# A minibinder against a PII-uridylyltransferase/glutamine-synthetase adenylyltransferase domain protein

The surface covered by this 87-residue minibinder was a mostly helical patch, where tyrosines and a leucine lay among charged side chains beside a short loop. It belonged to a PII-uridylyltransferase/Glutamine-synthetase adenylyltransferase domain-containing protein from unclassified Deltaproteobacteria, and the sequence used may be just one domain of it. Nothing here was measured at the bench; every structure and outcome was a prediction.

Target: MNLEECSNLPGWELVEKGICDLRDGRLTEHSWLVTCAVTRLRALGLEIPNAEAGSTEAELQLYRLLVSSEVSDPYYRYNSMLRRLVSFEQALEAVVWRERRAAASDRPELASVQSS

Starting binder: SKSKRKKVKKLMPKQMLEFLELASKTSVSDPKKYKILKDQQRDVKRDFGDIGDLIQSDDEDVDFDKLEKKLKKVGKRAKKIFKKAKQ

The two are predicted to dock like this:
Amino acid sequence: MNLEECSNLPGWELVEKGICDLRDGRLTEHSWLVTCAVTRLRALGLEIPNAEAGSTEAELQLYRLLVSSEVSDPYYRYNSMLRRLVSFEQALEAVVWRERRAAASDRPELASVQSS
Amino acid sequence: SKSKRKKVKKLMPKQMLEFLELASKTSVSDPKKYKILKDQQRDVKRDFGDIGDLIQSDDEDVDFDKLEKKLKKVGKRAKKIFKKAKQ
């Protein structure tokens, strides 16, 4: 999955920024947001460098940054960012499943493996 | 009132931060206990979300004294689930 295929998906602007920040070694609200979902995003085909899968610390670090930034409502912003991430994941999943279904039609051998 | 809304709005980040700190520090090796803890955390997150939505709403009928009590109860429950998980 390349970056141009993602550019029209809702929430891509947060995910792209998070990936760029991770690549550059910057620990930002966007880098922690992407890290929260790194296992899922990698399973959907994104290349995400420098993020530890399965870390429960990412949510904590994201929320700490939002609290320290003195935004008026850190909880609301935290949820807003997570909702946008979930929207992106759902949109990306739909693209990935459409592509997998098309590939299975072109390669019936793959489809028959599940039936045994 | 605005004053009661502001009190709950300030308390919310403190309670959520404490919850996330506990979640990050608590490890459970037993797969069944781990699943129970994750389900309980999901329920706690949902309850925080419901409170947050009421804080942000324009609904003048919201009883912020009850909401503050609910927030404290959710925070207390959050501490209990991690305490039990360490056993």

The binder's first helix initially ran across target L60, Y63, Y75 and Y78. Its second helix met target Y75 and Y76 and formed salt bridges with E59 and R83. A script chose the mutations, all in the binder, and built each variant from the best design so far, here called the working design.

## The tyrosine cluster and its surroundings

M16L came out behind the starting design in the prediction. The methionine, on the first helix, had rested against target Y63, Y75 and Y78, whereas the leucine version could not be placed on the target with confidence. Leucine is similarly hydrophobic but shorter and branched, so it may have had the wrong shape for the space among these rings.

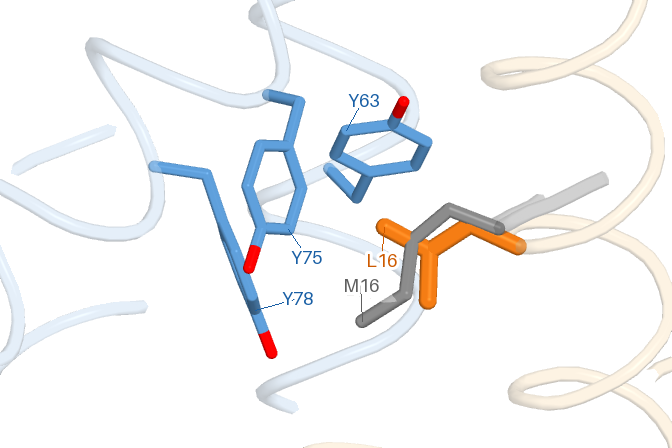
M16L beside target Y63, Y75 and Y78, with the old side chain in gray, the new one in orange and target residues in blue. Here and below, any dashes link polar atoms that lie close in one sampled model; only those that persist from model to model count as bonds in the text.

K38W brought a large predicted loss. This second-helix lysine had only grazed target T56, yet the tryptophan variant had no reliable docked arrangement. So faint a contact did not explain the result, although a bulky indole may have been hard to accommodate there.

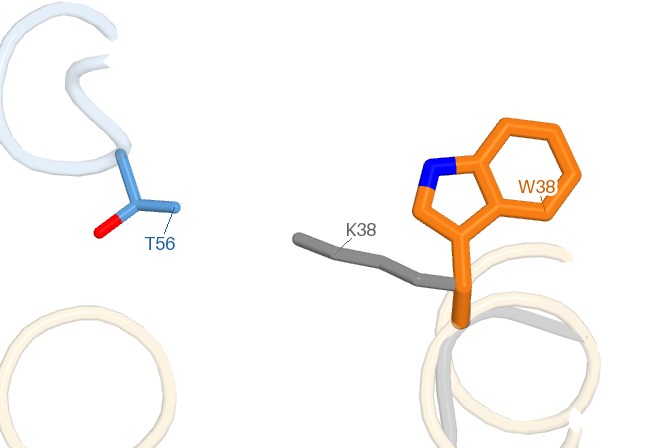
K38W near target T56, with the variant laid onto the earlier design's pose.

M16F came out far ahead in the prediction and became the working design. Phenylalanine kept the methionine's partners, target Y63, Y75 and Y78, and the backbone of binder P13 gained a hydrogen bond to target Y63. A flat ring can meet tyrosines by its face or its edge, and it probably filled this cluster better than flexible methionine or branched leucine.

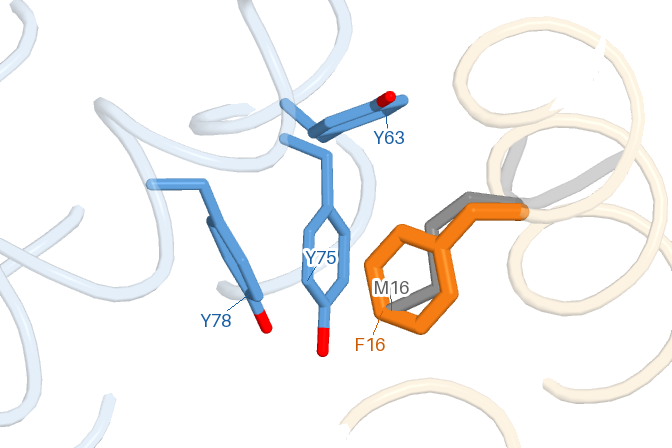
M16F among target Y63, Y75 and Y78.

With F48M, on the second helix, the result was a predicted loss, and phenylalanine stayed. It had made only glancing contact with target Y75, while the methionine formed a backbone hydrogen bond to that residue. The contacts alone did not account for the loss; perhaps the ring helped support the binder's own helices.

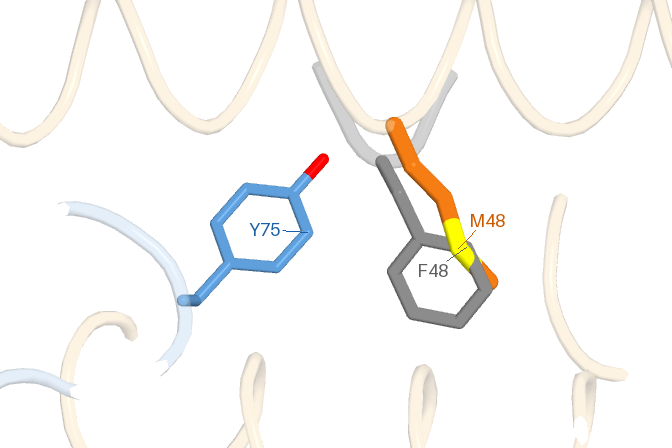
F48M next to target Y75.

## The first helix, from target Y75 to E57

E21Q left the prediction about level and was not carried forward. The glutamate had leaned on target L60 and formed a salt bridge with target R64, and glutamine kept only the L60 contact. This suggested that the charge pair was dispensable when a polar side chain of similar size took over, as is often true of salt bridges exposed to water.

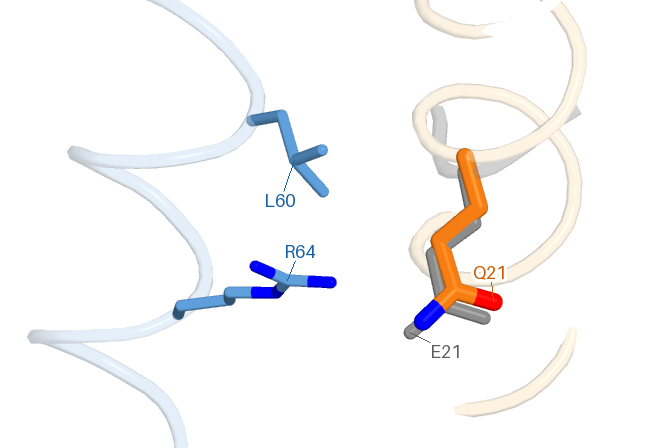
E21Q with target L60 and R64.

M12A fell far behind the working design in the prediction. Alanine still touched target Y75, as methionine had, and binder P13 now met that ring too, but the working design's hydrogen bond from binder S24 to target E57 disappeared. A change so far along the helix hinted that the shorter side chain let the binder settle differently, with less cover for target Y75.

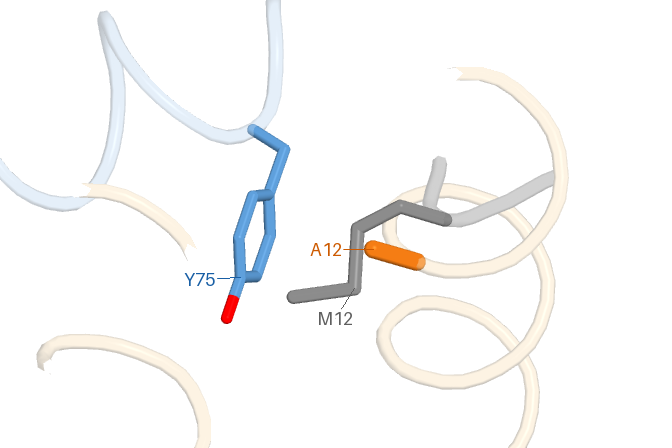
M12A beside target Y75.

The pair L17G/L20R produced a large predicted loss. Binder L17 had lain against target Y63, and binder L20 against target E59, L60 and Y63; after the change, no dependable complex emerged. Glycine removes a side chain and tends to weaken a helix, while arginine brings a long, charged group to a partly nonpolar site. Either mutation, or both, could have been responsible.

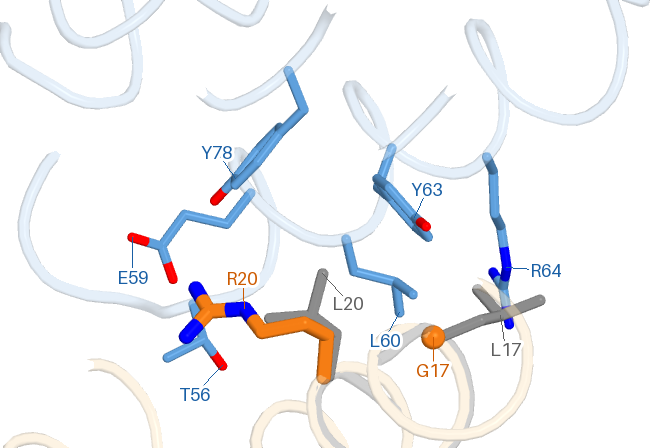
L17G/L20R laid onto the earlier design's pose, with target T56, E59, L60, Y63, R64 and Y78.

S24A made no appreciable difference to the prediction, so the working design kept its serine. Alanine gave up the hydrogen bond to target E57 and only brushed target T56, E57 and L60. Meanwhile, binder Y34 came to rest against target T56 and hydrogen-bonded to it. The serine's bond may have been worth little, or the new contacts may have made up for it.

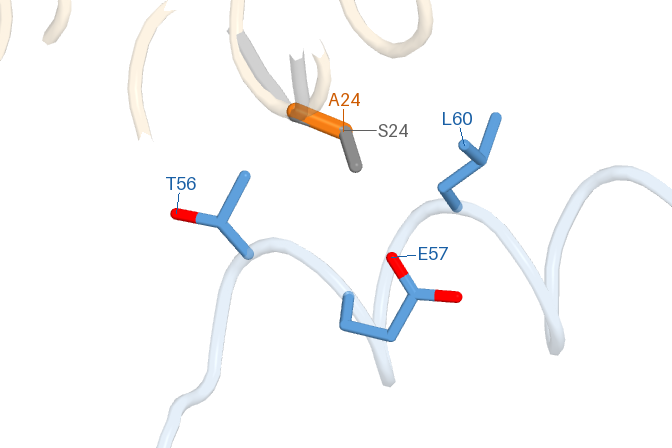
S24A near target T56, E57 and L60.

## The second helix, facing target Y75 and R83

G49V gave a predicted gain and joined M16F in the working design. Glycine and valine both made a backbone hydrogen bond to target Y75, so no new contact explained the improvement. Valine may have restricted a flexible stretch of the helix or occupied a little empty space.

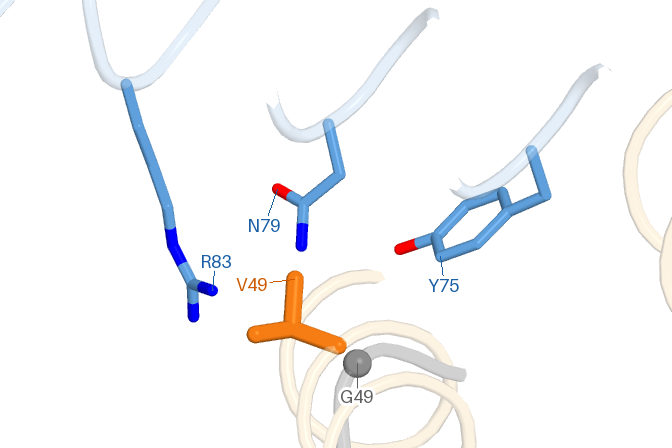
G49V with target Y75, N79 and R83.

V49A/D53Y came out behind in the prediction, and both mutations were dropped. Alanine preserved the backbone bond to target Y75, but tyrosine gave up the aspartate's salt bridge with target R83 and found no lasting partner on the target. The missing charge pair was a plausible cause, though its effect could not be separated from that of shrinking binder V49.

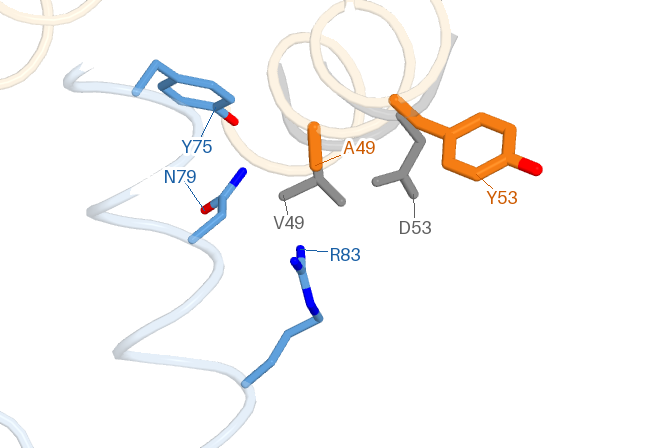
V49A/D53Y facing target Y75, N79 and R83.

## Around target L60 and Y63

For L20Y, the predicted loss was large. Leucine had sat among target E59, L60 and Y63, and with tyrosine the binder's placement became uncertain. An aromatic ring had helped one helical turn away, at binder position 16, but this site apparently could not take the extra bulk or the hydroxyl.

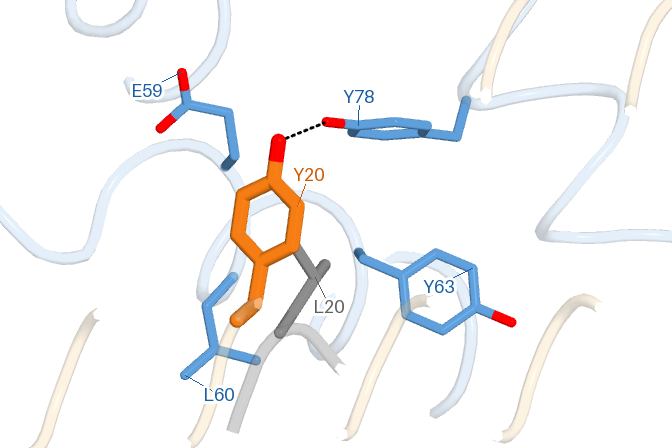
L20Y among target E59, L60, Y63 and Y78.

L20H also landed far behind in the prediction. The leucine's contacts with target E59, L60 and Y63 again gave way to a complex too uncertain to interpret. Histidine is smaller than tyrosine, so size was probably only part of the problem: a flat, polar ring is a poor copy of a branched hydrocarbon.

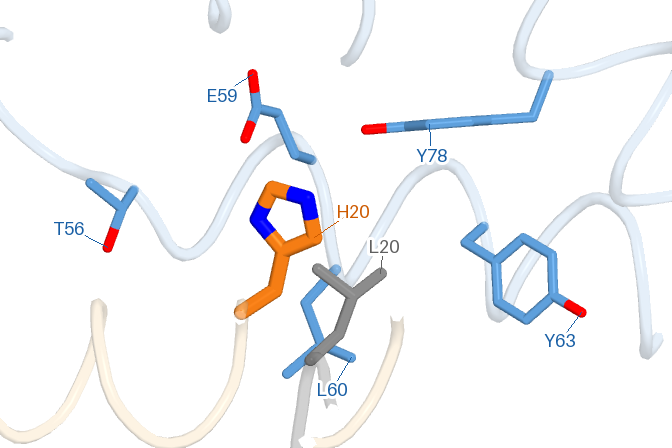
L20H with target T56, E59, L60, Y63 and Y78.

L17F led to a large predicted loss. Phenylalanine retained the leucine's contact with target Y63 and also reached target L60. However, binder K9 lost touch with target D73, and binder S24 lost its bond to target E57. Those contacts lay toward opposite ends of the first helix, suggesting that the larger ring gained local contact by disturbing how the whole helix sat.

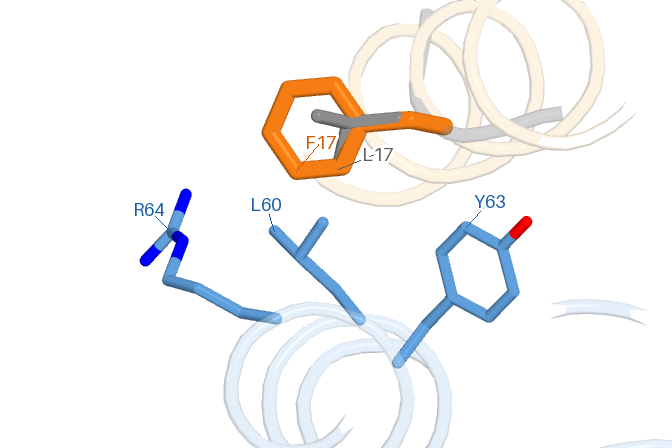
L17F beside target L60, Y63 and R64.

E21L put the binder far behind in the prediction. Leucine stayed against target L60 but could not form the salt bridge with target R64, and the bond from binder S24 to target E57 vanished as well. Each of those interactions had been lost without harm before, in E21Q and S24A respectively. The contrast with glutamine suggested that this position needed a polar tip, charged or not, next to the target's arginine.

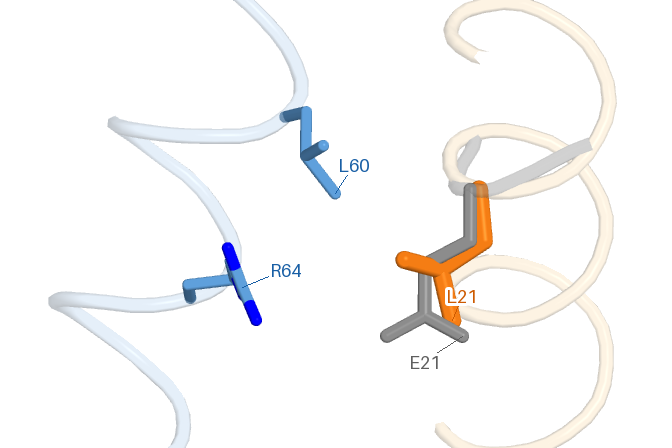
E21L with target L60 and R64.

Combining L20F/D53S gave a large predicted loss. No trustworthy arrangement remained to compare with the leucine's packing against target E59, L60 and Y63 or the aspartate's salt bridge to target R83. The earlier rings at binder position 20 made phenylalanine a natural suspect, but serine also removed a charge, and neither mutation was tried alone.

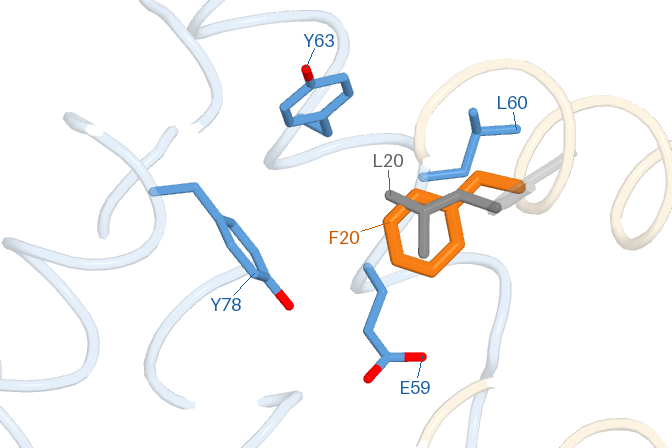
The L20F mutation of this pair, with target E59, L60, Y63 and Y78.

## From the tyrosines across to target T56 and E59

F16H/S24V came out ahead in the prediction, and both mutations entered the working design. Histidine occupied the phenylalanine's place among target Y63, Y75 and Y78. Valine exchanged the serine's hydrogen bond for packing against target T56, E57 and L60, which alanine had scarcely reached.

Elsewhere, binder L17 gained contact with target V67 and binder Y34 hydrogen-bonded to target T56, while binder P13 lost its bond to target Y63 and its contact with target P74. Valine may have covered its patch more fully while histidine preserved a flat ring among the tyrosines, but the gain could be credited only to the pair.

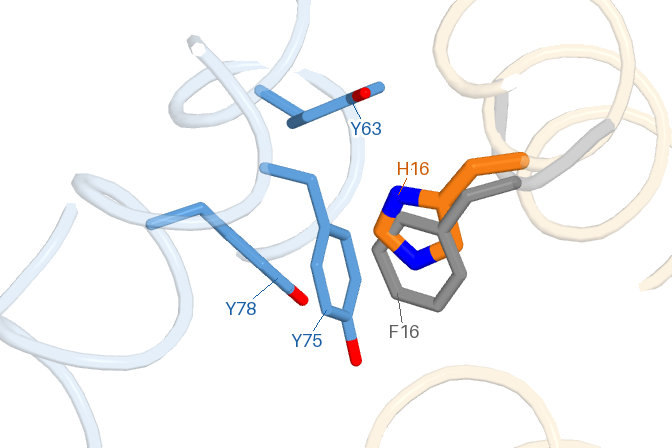
The F16H mutation of this pair, among target Y63, Y75 and Y78.

L20S trailed the working design by a wide margin in the prediction. Serine was probably too short and polar to replace leucine against target E59, L60 and Y63, and the binder had no well-defined position on the target. With a small side chain now faring poorly as the rings had, the site appeared to depend on both leucine's shape and its hydrophobicity.

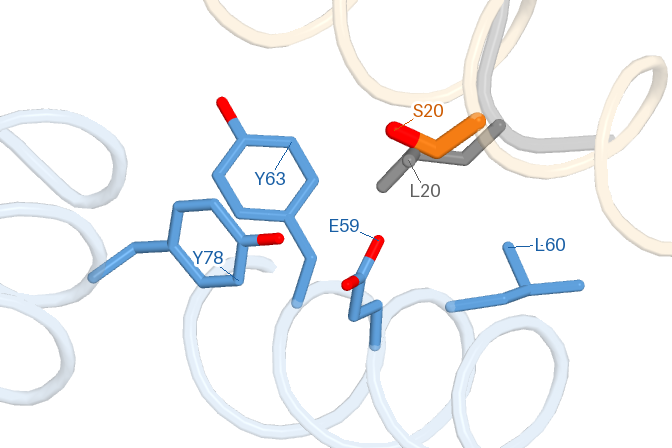
L20S laid onto the earlier design's pose, with target E59, L60, Y63 and Y78.

E21Q/K45H resulted in a large predicted loss. Binder E21 had paired with target R64, and binder K45 with target E59, but this variant could not be docked convincingly. Because E21Q alone had been neutral, suspicion fell on K45H: histidine is shorter than lysine and mostly uncharged at neutral pH. That neutral result came from an earlier working design, however, and removing both salt bridges together may have been what mattered.

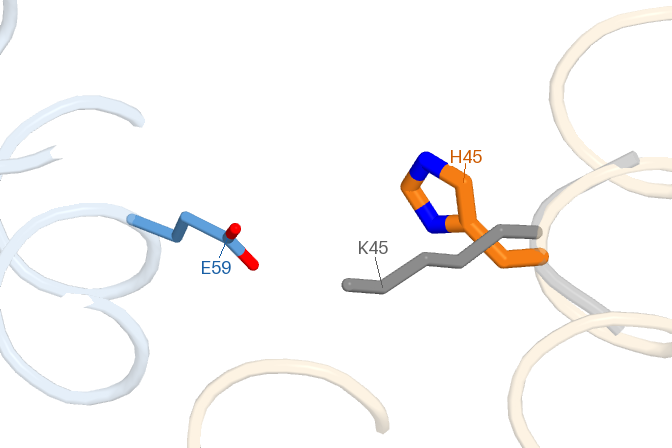
The K45H mutation near target E59, with the variant laid onto the earlier design's pose.

## The interface as a whole

The best design overall was the one produced by F16H/S24V. It differed from the starting binder by M16H/S24V/G49V and came out far ahead of it in the prediction, with a confidently modelled interface.

Final binder: SKSKRKKVKKLMPKQHLEFLELAVKTSVSDPKKYKILKDQQRDVKRDFVDIGDLIQSDDEDVDFDKLEKKLKKVGKRAKKIFKKAKQ

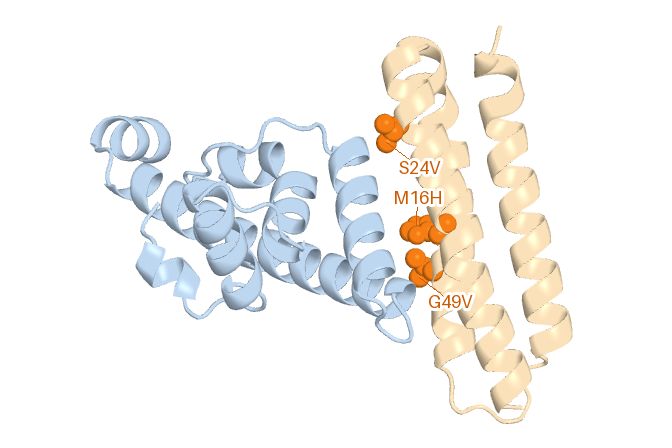
The whole final complex, with the target in pale blue, the binder in pale orange and the side chains that differ from the start as orange spheres.

The predictions favored a first helix closely fitted to the target's tyrosines and L60. At binder position 16, that meant a flat ring among target Y63, Y75 and Y78: phenylalanine, or histidine when accompanied by valine at 24. They also favored keeping the long methionine at binder position 12 and the leucines at 17 and 20, with a polar glutamate or glutamine at 21.

On the binder's second helix, the predictions preferred valine to glycine at 49 and phenylalanine to methionine at 48. The best design also kept binder K45 and D53 opposite target E59 and R83, although those charges were changed only alongside other mutations. The binder changes to avoid, on these predictions, were alanine at 12, leucine at 16 or 21, phenylalanine at 17, tryptophan at 38 and, most consistently, a ring or polar side chain in place of L20.